# Shaping a minibinder against an IrrE N-terminal-like domain

The starting design is a 93-residue minibinder that lays its third helix across strands and loops of a bacterial IrrE N-terminal-like domain-containing protein.

Target: MDQKYLLQAFEDLVQKLSIDLRYEKGDFSGGLCQMPNKTVLIINSKLPLEQKIRLIARELSHLKLNHIYIRPALRELIAEANRGN

Starting binder: NKKDLKILKELIEKIEKAQEKKGAIGEKEVVKLLDEARDKVSDPALKRKLRSIKGFVKMALKLLAADKIEMEPNLNVSGFKITLHDALRVHLN

The predicted pose of the binder on its target:
């Protein structure tokens, strides 16, 4: 699967989950922040596409996603990230 | 190496204890714990990862302030507890 399409699919999923996605520059890779009334996913804008995809999959692997439909390819990547690969 | 893994496990335990006791962990405390662990570990890649987590924490707090979300220290601290803990565990795998 084209990495650009895969990244876009993950970004669409993040939006569906009502997560505020932000691309920022700095000395970090990124991560998910959960607040009482807001969830934000921060990604270093300078990361290669593959690293952005892996970061999103890893952060989503910590969430309870059983209640929504997720494309099988994305669900597999999220599951792999949870296993520490 | 096993010494570095033990240091990281202790870091996670300290963060979990702080979160359990107060329901949240503050920026100063999490930065202190991250800096202490970074100084103790020997693996340069792990030192870089701990620095990256610190940068992430600081960026997250800056974005919350920029969005004009009420940033009272207590409210801000409670918002980071779950995500910071999970992000740290993923970085250690």

Binder Phe56, Met59, Ala60, Leu63 and Leu64 cover a target surface that includes Phe28, Gly30, Gly31, Cys33, Met35 and Ile42. Binder Arg51 pairs with target Asp27, and binder Asp67 with target Arg22 and Lys38. All structures and binding effects here are computed, not measured. Every change is to the binder, and each design is built on and compared with the running best.

## 1. Positions 56 and 59

Problem: What does p.Phe56Met/p.Met59Phe do?

Solution: The predicted effect is negative. Phe56 originally covers target Gly30, Gly31 and Ile42, while Met59 meets target Glu24, Phe28 and Ile42. The swapped design cannot be placed reliably, suggesting that shape matters here as well as hydrophobicity.

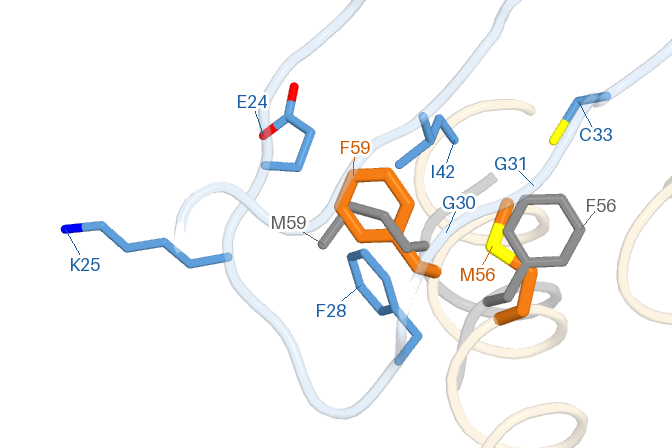
p.Phe56Met/p.Met59Phe near target Phe28 and Ile42, with old side chains gray, new ones orange and target residues blue. Throughout, dashed lines are the polar contacts of just the one model drawn; the discussion ignores those that don't recur across predictions.

## 2. Positions 83 and 87

Problem: How does p.Thr83Ile/p.Ala87Phe fare in the second strand?

Solution: The predicted effect is neutral. Thr83 only grazes target Leu32, and neither new side chain finds a lasting partner.

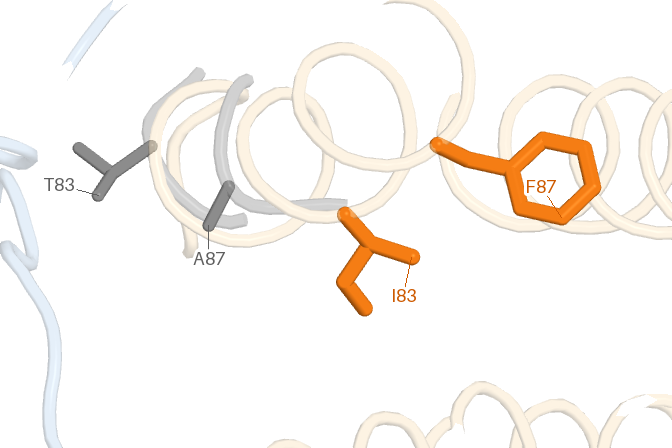
p.Thr83Ile/p.Ala87Phe, with the old binder overlaid on the new pose and no target residue close enough to draw.

## 3. Positions 52, 56, 60 and 63

Problem: What follows from p.Ser52Tyr/p.Phe56Ser/p.Ala60Val/p.Leu63Phe?

Solution: The predicted effect is strongly negative, with no dependable pose. Ser52, which hydrogen-bonds to the backbone of target Ser29, becomes bulky, and position 56 loses its ring. Crowding and lost nonpolar contact may both contribute.

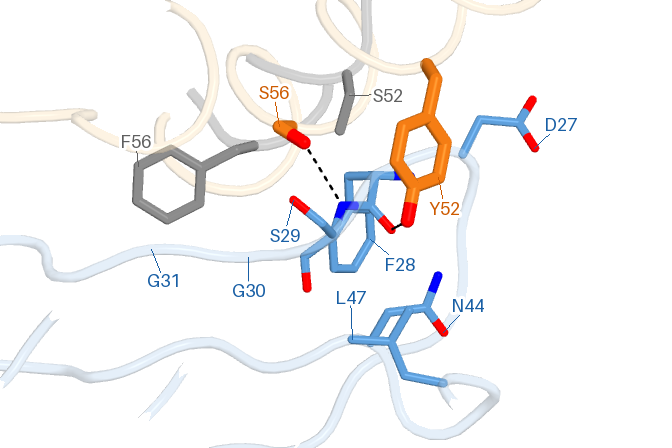
p.Phe56Ser/p.Ser52Tyr near target Ser29, Gly30 and Gly31.

## 4. Positions 51, 56, 82 and 86

Problem: What about p.Arg51Tyr/p.Phe56His/p.Ile82Leu/p.Asp86Asn?

Solution: A large negative effect is predicted, and placement is uncertain. Tyrosine cannot reproduce Arg51's salt bridge to target Asp27, and histidine brings polarity to the target's glycine patch. Either could matter.

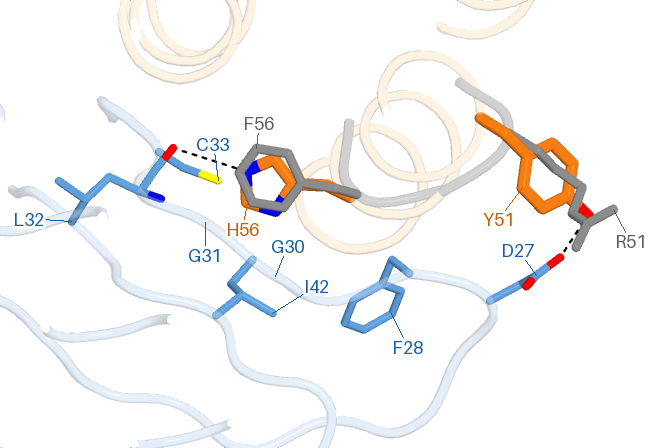
p.Phe56His/p.Arg51Tyr near target Asp27, Gly30 and Gly31.

## 5. Positions 59 and 63

Problem: Where does p.Met59Tyr/p.Leu63Val lead?

Solution: The predicted effect is sharply negative. Both original residues lean on target Glu24 and Ile42. No reliable pose emerges, perhaps because rigid tyrosine and short valine fill that space poorly.

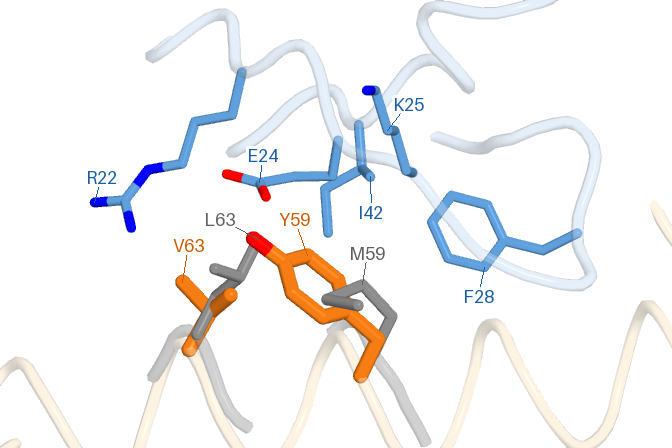
p.Met59Tyr/p.Leu63Val near target Arg22, Glu24 and Ile42.

## 6. Positions 56 and 64

Problem: What comes of p.Phe56Ala/p.Leu64Met?

Solution: The design has a strongly negative predicted effect and no settled placement. Alanine probably leaves the target's glycines uncovered, though replacing Leu64 beside target Met35 may also count.

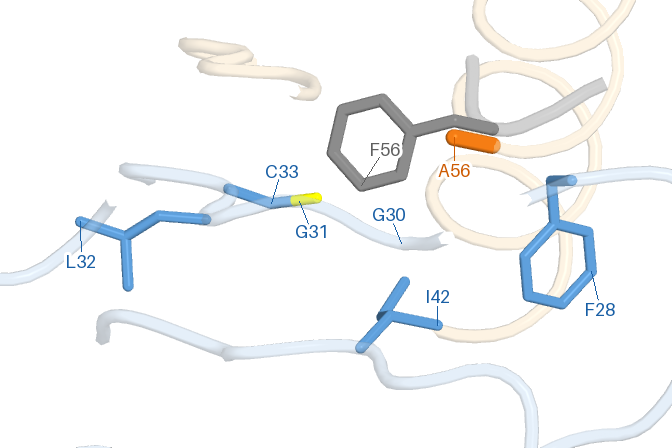
p.Phe56Ala near target Gly30, Gly31 and Ile42.

## 7. Positions 87 and 91

Problem: What does p.Ala87Lys/p.His91Lys do?

Solution: The predicted effect is positive, and this becomes the running best. Neither position holds a lasting target contact before or after. The binder shifts and its Leu63 leaves target Arg22, but the contacts do not explain the gain.

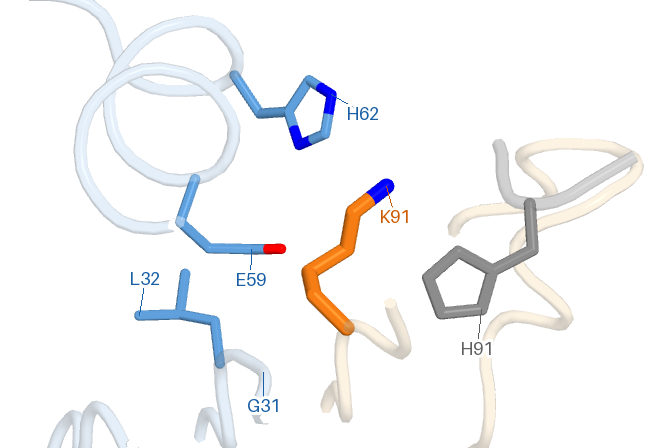
p.His91Lys near target Leu32, Glu59 and His62, with the old binder overlaid on the new pose.

## 8. Positions 56 and 93

Problem: How does p.Phe56Met/p.Asn93Glu compare?

Solution: The predicted effect is strongly negative. Met56 keeps the target's glycines and Ile42 but trades target Leu32 for Phe28, while position 93 stays unengaged. The pose moves and binder Asp67 loses its bridge to target Arg22. No single cause stands out.

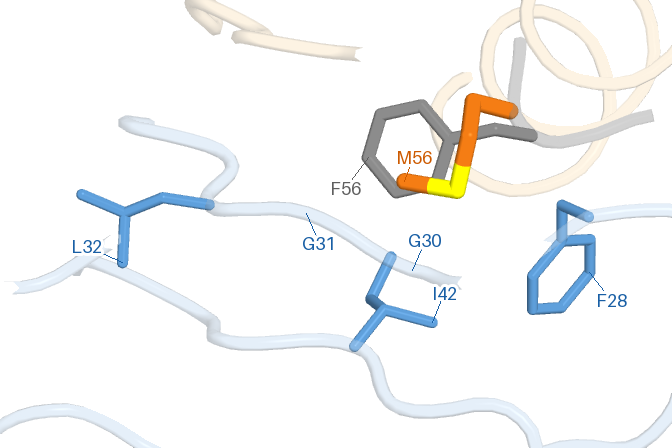
p.Phe56Met near target Phe28, Leu32 and Ile42.

## 9. Positions 67, 71, 73 and 88

Problem: What results from p.Asp67Asn/p.Met71Tyr/p.Pro73Glu/p.Leu88Glu?

Solution: A negative effect is predicted. In the first strand, Tyr71 now rests against target Met35 and Pro36, and Glu73 against target Cys33 and Met35. However, neutral Asn67 gives up the bridges to target Arg22 and Lys38, and binder Ile69 leaves target Met35 as the pose shifts. The additions apparently fail to compensate.

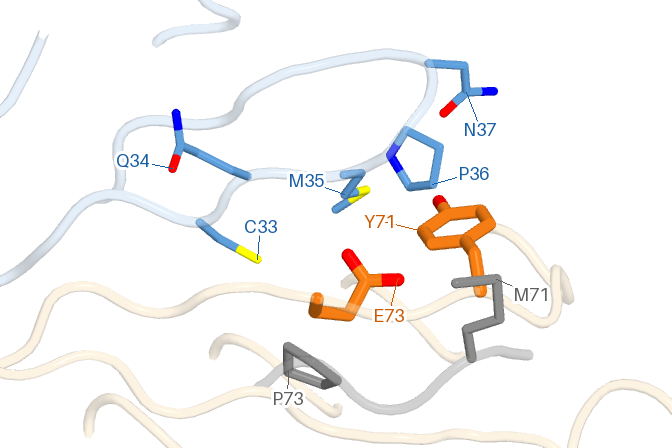
p.Met71Tyr/p.Pro73Glu near target Cys33, Met35 and Pro36.

## 10. Positions 56, 68, 80 and 92

Problem: What about p.Phe56Leu/p.Lys68Asn/p.Phe80Glu/p.Leu92Ala?

Solution: The predicted effect is strongly positive, and all four changes carry forward. Leu56 keeps target Gly30, Gly31 and Ile42 but releases Leu32. Of the changed loop residues, only Ala92 brushes the target, at Pro36.

The binder resettles, bringing Met59, Ala60 and Leu63 against target Ile42, Cys33 and Arg22 respectively, while Asp67 loses its salt bridges. Compact leucine may let the helix seat better, though its contribution is not isolated.

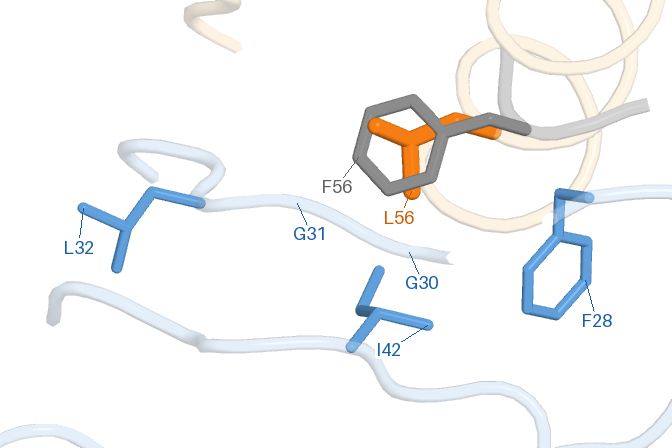
p.Phe56Leu near target Gly30, Gly31 and Ile42.

## 11. Positions 52, 56, 60 and 88

Problem: How does p.Ser52Thr/p.Leu56Phe/p.Ala60His/p.Leu88Met fare?

Solution: Its predicted effect is markedly negative, and its pose is unreliable. In the running best, Ala60 and Leu88 both touch target Cys33, and Leu88 bonds backbone to backbone with target Gln34. Larger helix residues may crowd this arrangement.

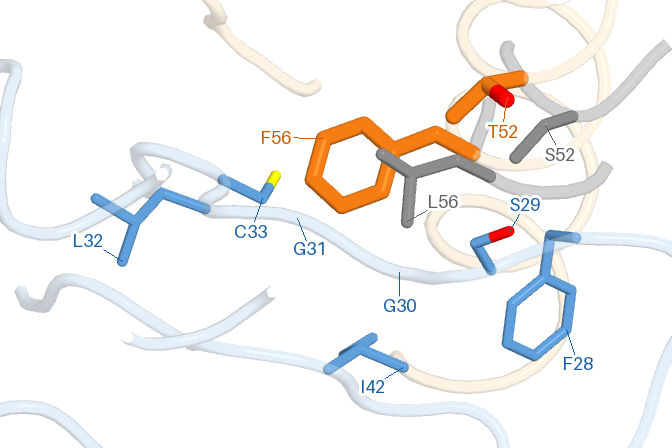
p.Leu56Phe/p.Ser52Thr near target Phe28, Ser29 and Gly30.

## 12. Positions 52 and 89

Problem: What follows from p.Ser52Thr/p.Arg89Lys?

Solution: Although both changes are conservative, the predicted effect is strongly negative. Lys89 retains contact with target Gln34. Thr52 still touches target Phe28 but loses the hydrogen bond to target Ser29, a plausible cause.

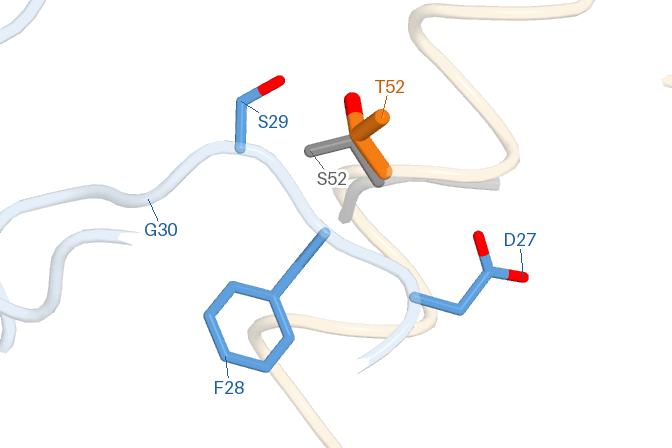
p.Ser52Thr near target Phe28 and Ser29.

## 13. Positions 52, 60, 64 and 89

Problem: What does p.Ser52Pro/p.Ala60Pro/p.Leu64Ala/p.Arg89Met do?

Solution: A large negative effect is predicted, with no trustworthy placement. Prolines interrupt helical hydrogen bonding and may distort the binding helix. Ala64 also lacks leucine's reach toward target Met35 and Pro36.

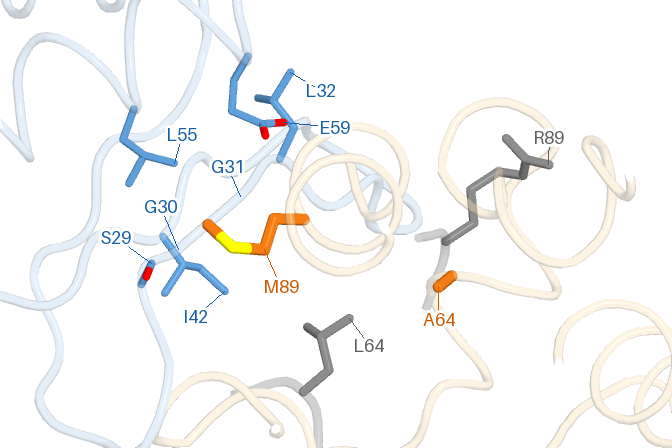
p.Arg89Met/p.Leu64Ala laid onto the earlier design's pose, with target Leu32, Ile42 and Glu59 among the residues drawn.

## 14. Positions 49, 64, 88 and 90

Problem: Where does p.Lys49Arg/p.Leu64Ile/p.Leu88Gln/p.Val90Gly lead?

Solution: The predicted effect is heavily negative. Arg49 keeps a positive charge near target Arg58, and Ile64 loses target Pro36. Positions 88 and 90 lose their backbone bonds to target Gln34, and binder His85 leaves target His62. The second strand seems to peel away, perhaps because glycine is a poor strand former and glutamine suits target Cys33 less than leucine.

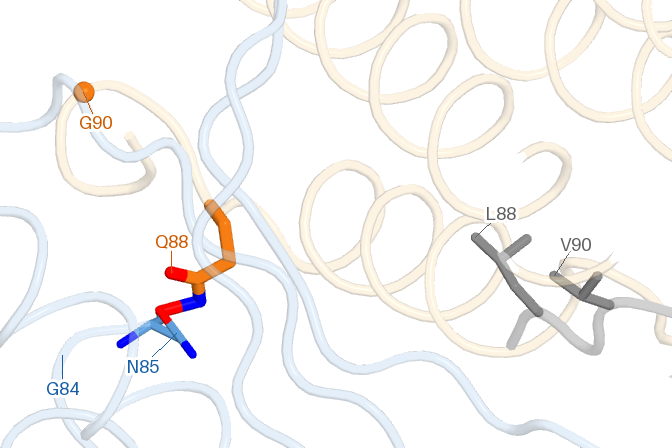
p.Leu88Gln/p.Val90Gly near target Gly84 and Asn85, with the old binder overlaid on the new pose.

## 15. Positions 52 and 89

Problem: What comes of p.Ser52Lys/p.Arg89Phe?

Solution: The predicted effect is strongly negative. Lys52 gains a salt bridge to target Asp27 but forfeits the bond to target Ser29, while Phe89 stays against target Gln34. As in design 12, this suggests serine's bond matters, though both designs also replace Arg89.

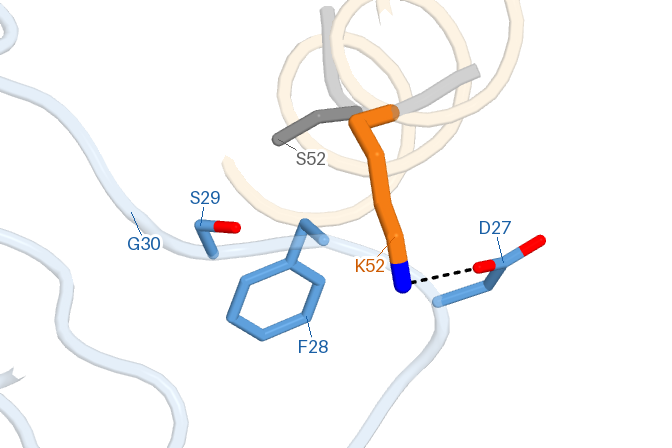
p.Ser52Lys near target Asp27 and Ser29.

## 16. Positions 56, 75, 91 and 92

Problem: How does p.Leu56Phe/p.Leu75Gly/p.Lys91His/p.Ala92Leu compare?

Solution: A strongly negative effect is predicted. Phe56 touches the same target residues as leucine, His91 skims target Gly30, and Gly75 and Leu92 have no lasting partners. The pose shifts, restoring binder Asp67's salt bridges but separating binder His85 from target His62. Those bridges apparently cannot offset the other differences.

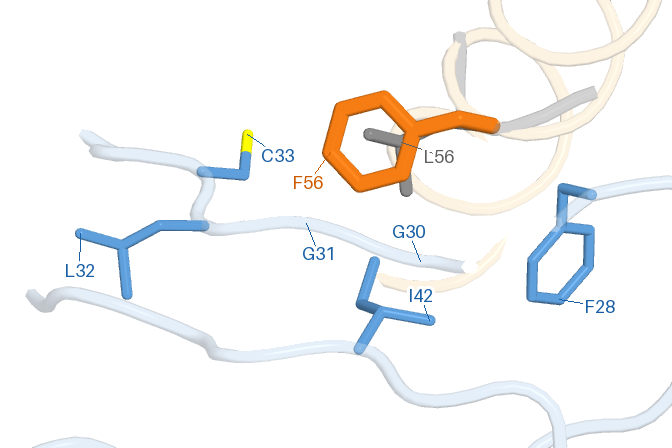
p.Leu56Phe near target Gly30, Gly31 and Ile42.

## 17. Positions 49 and 65

Problem: What does p.Lys49Glu/p.Ala65Gly do?

Solution: The predicted effect is positive, and both changes are kept. Glu49 replaces a like-charge encounter with target Arg58 by a salt bridge, and binder Leu56 gains target Cys33. Position 65 stays unengaged, so the charge reversal is the likelier, though unproven, explanation.

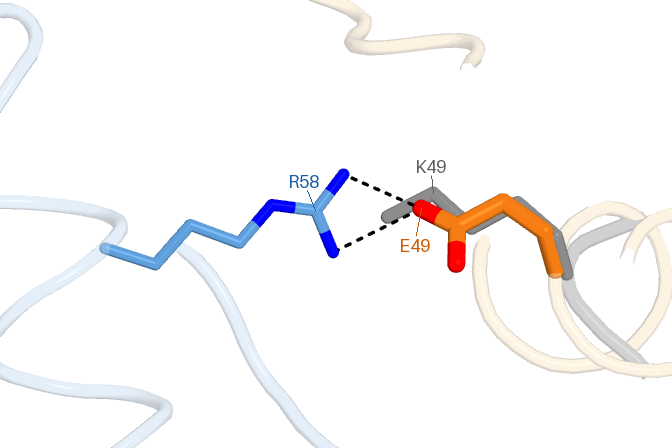
p.Lys49Glu beside target Arg58.

## The resulting binder

Design 17, which also carries the changes from designs 7 and 10, is the overall best. It has a confidently modelled interface and is predicted to bind far better than the start.

Final binder: NKKDLKILKELIEKIEKAQEKKGAIGEKEVVKLLDEARDKVSDPALKRELRSIKGLVKMALKLLGADNIEMEPNLNVSGEKITLHDKLRVKAN

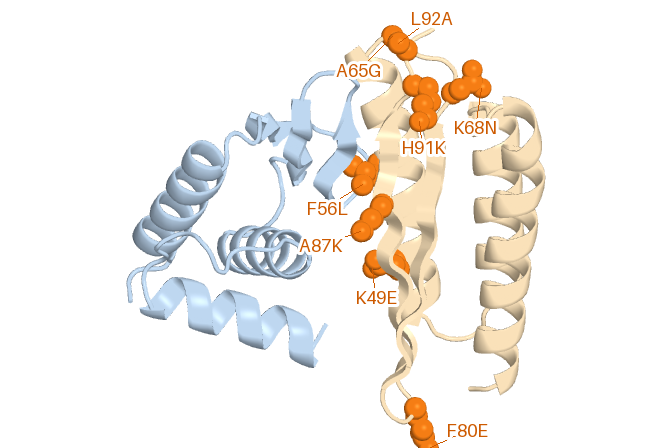
The final complex, with the target pale blue, the binder pale orange and side chains that differ from the start as orange spheres.

## What this target wants

The predictions favor a closely fitted nonpolar helix face: Leu56 over target Gly30, Gly31 and Ile42, flexible Met59 by target Phe28, small Ala60 at target Cys33, Leu63 by target Arg22 and Ile42, and Leu64 at target Met35 and Pro36. At the polar end, they favor acidic Glu49 opposite target Arg58, basic Arg51 opposite target Asp27, and small Ser52 bonding to target Ser29.

They also favor an intact second strand, with hydrophobic Leu88 and Val90 bonding through their backbones to target Gln34, Arg89 alongside, and His85 meeting target His62. Asp67's salt bridges appear dispensable.

The predictions argue against helix prolines, strand glycines, added bulk at 52 or 60, rings at 59, small or polar residues at 56, and positive charge at 49. Because changes always come in groups, these preferences remain inferences.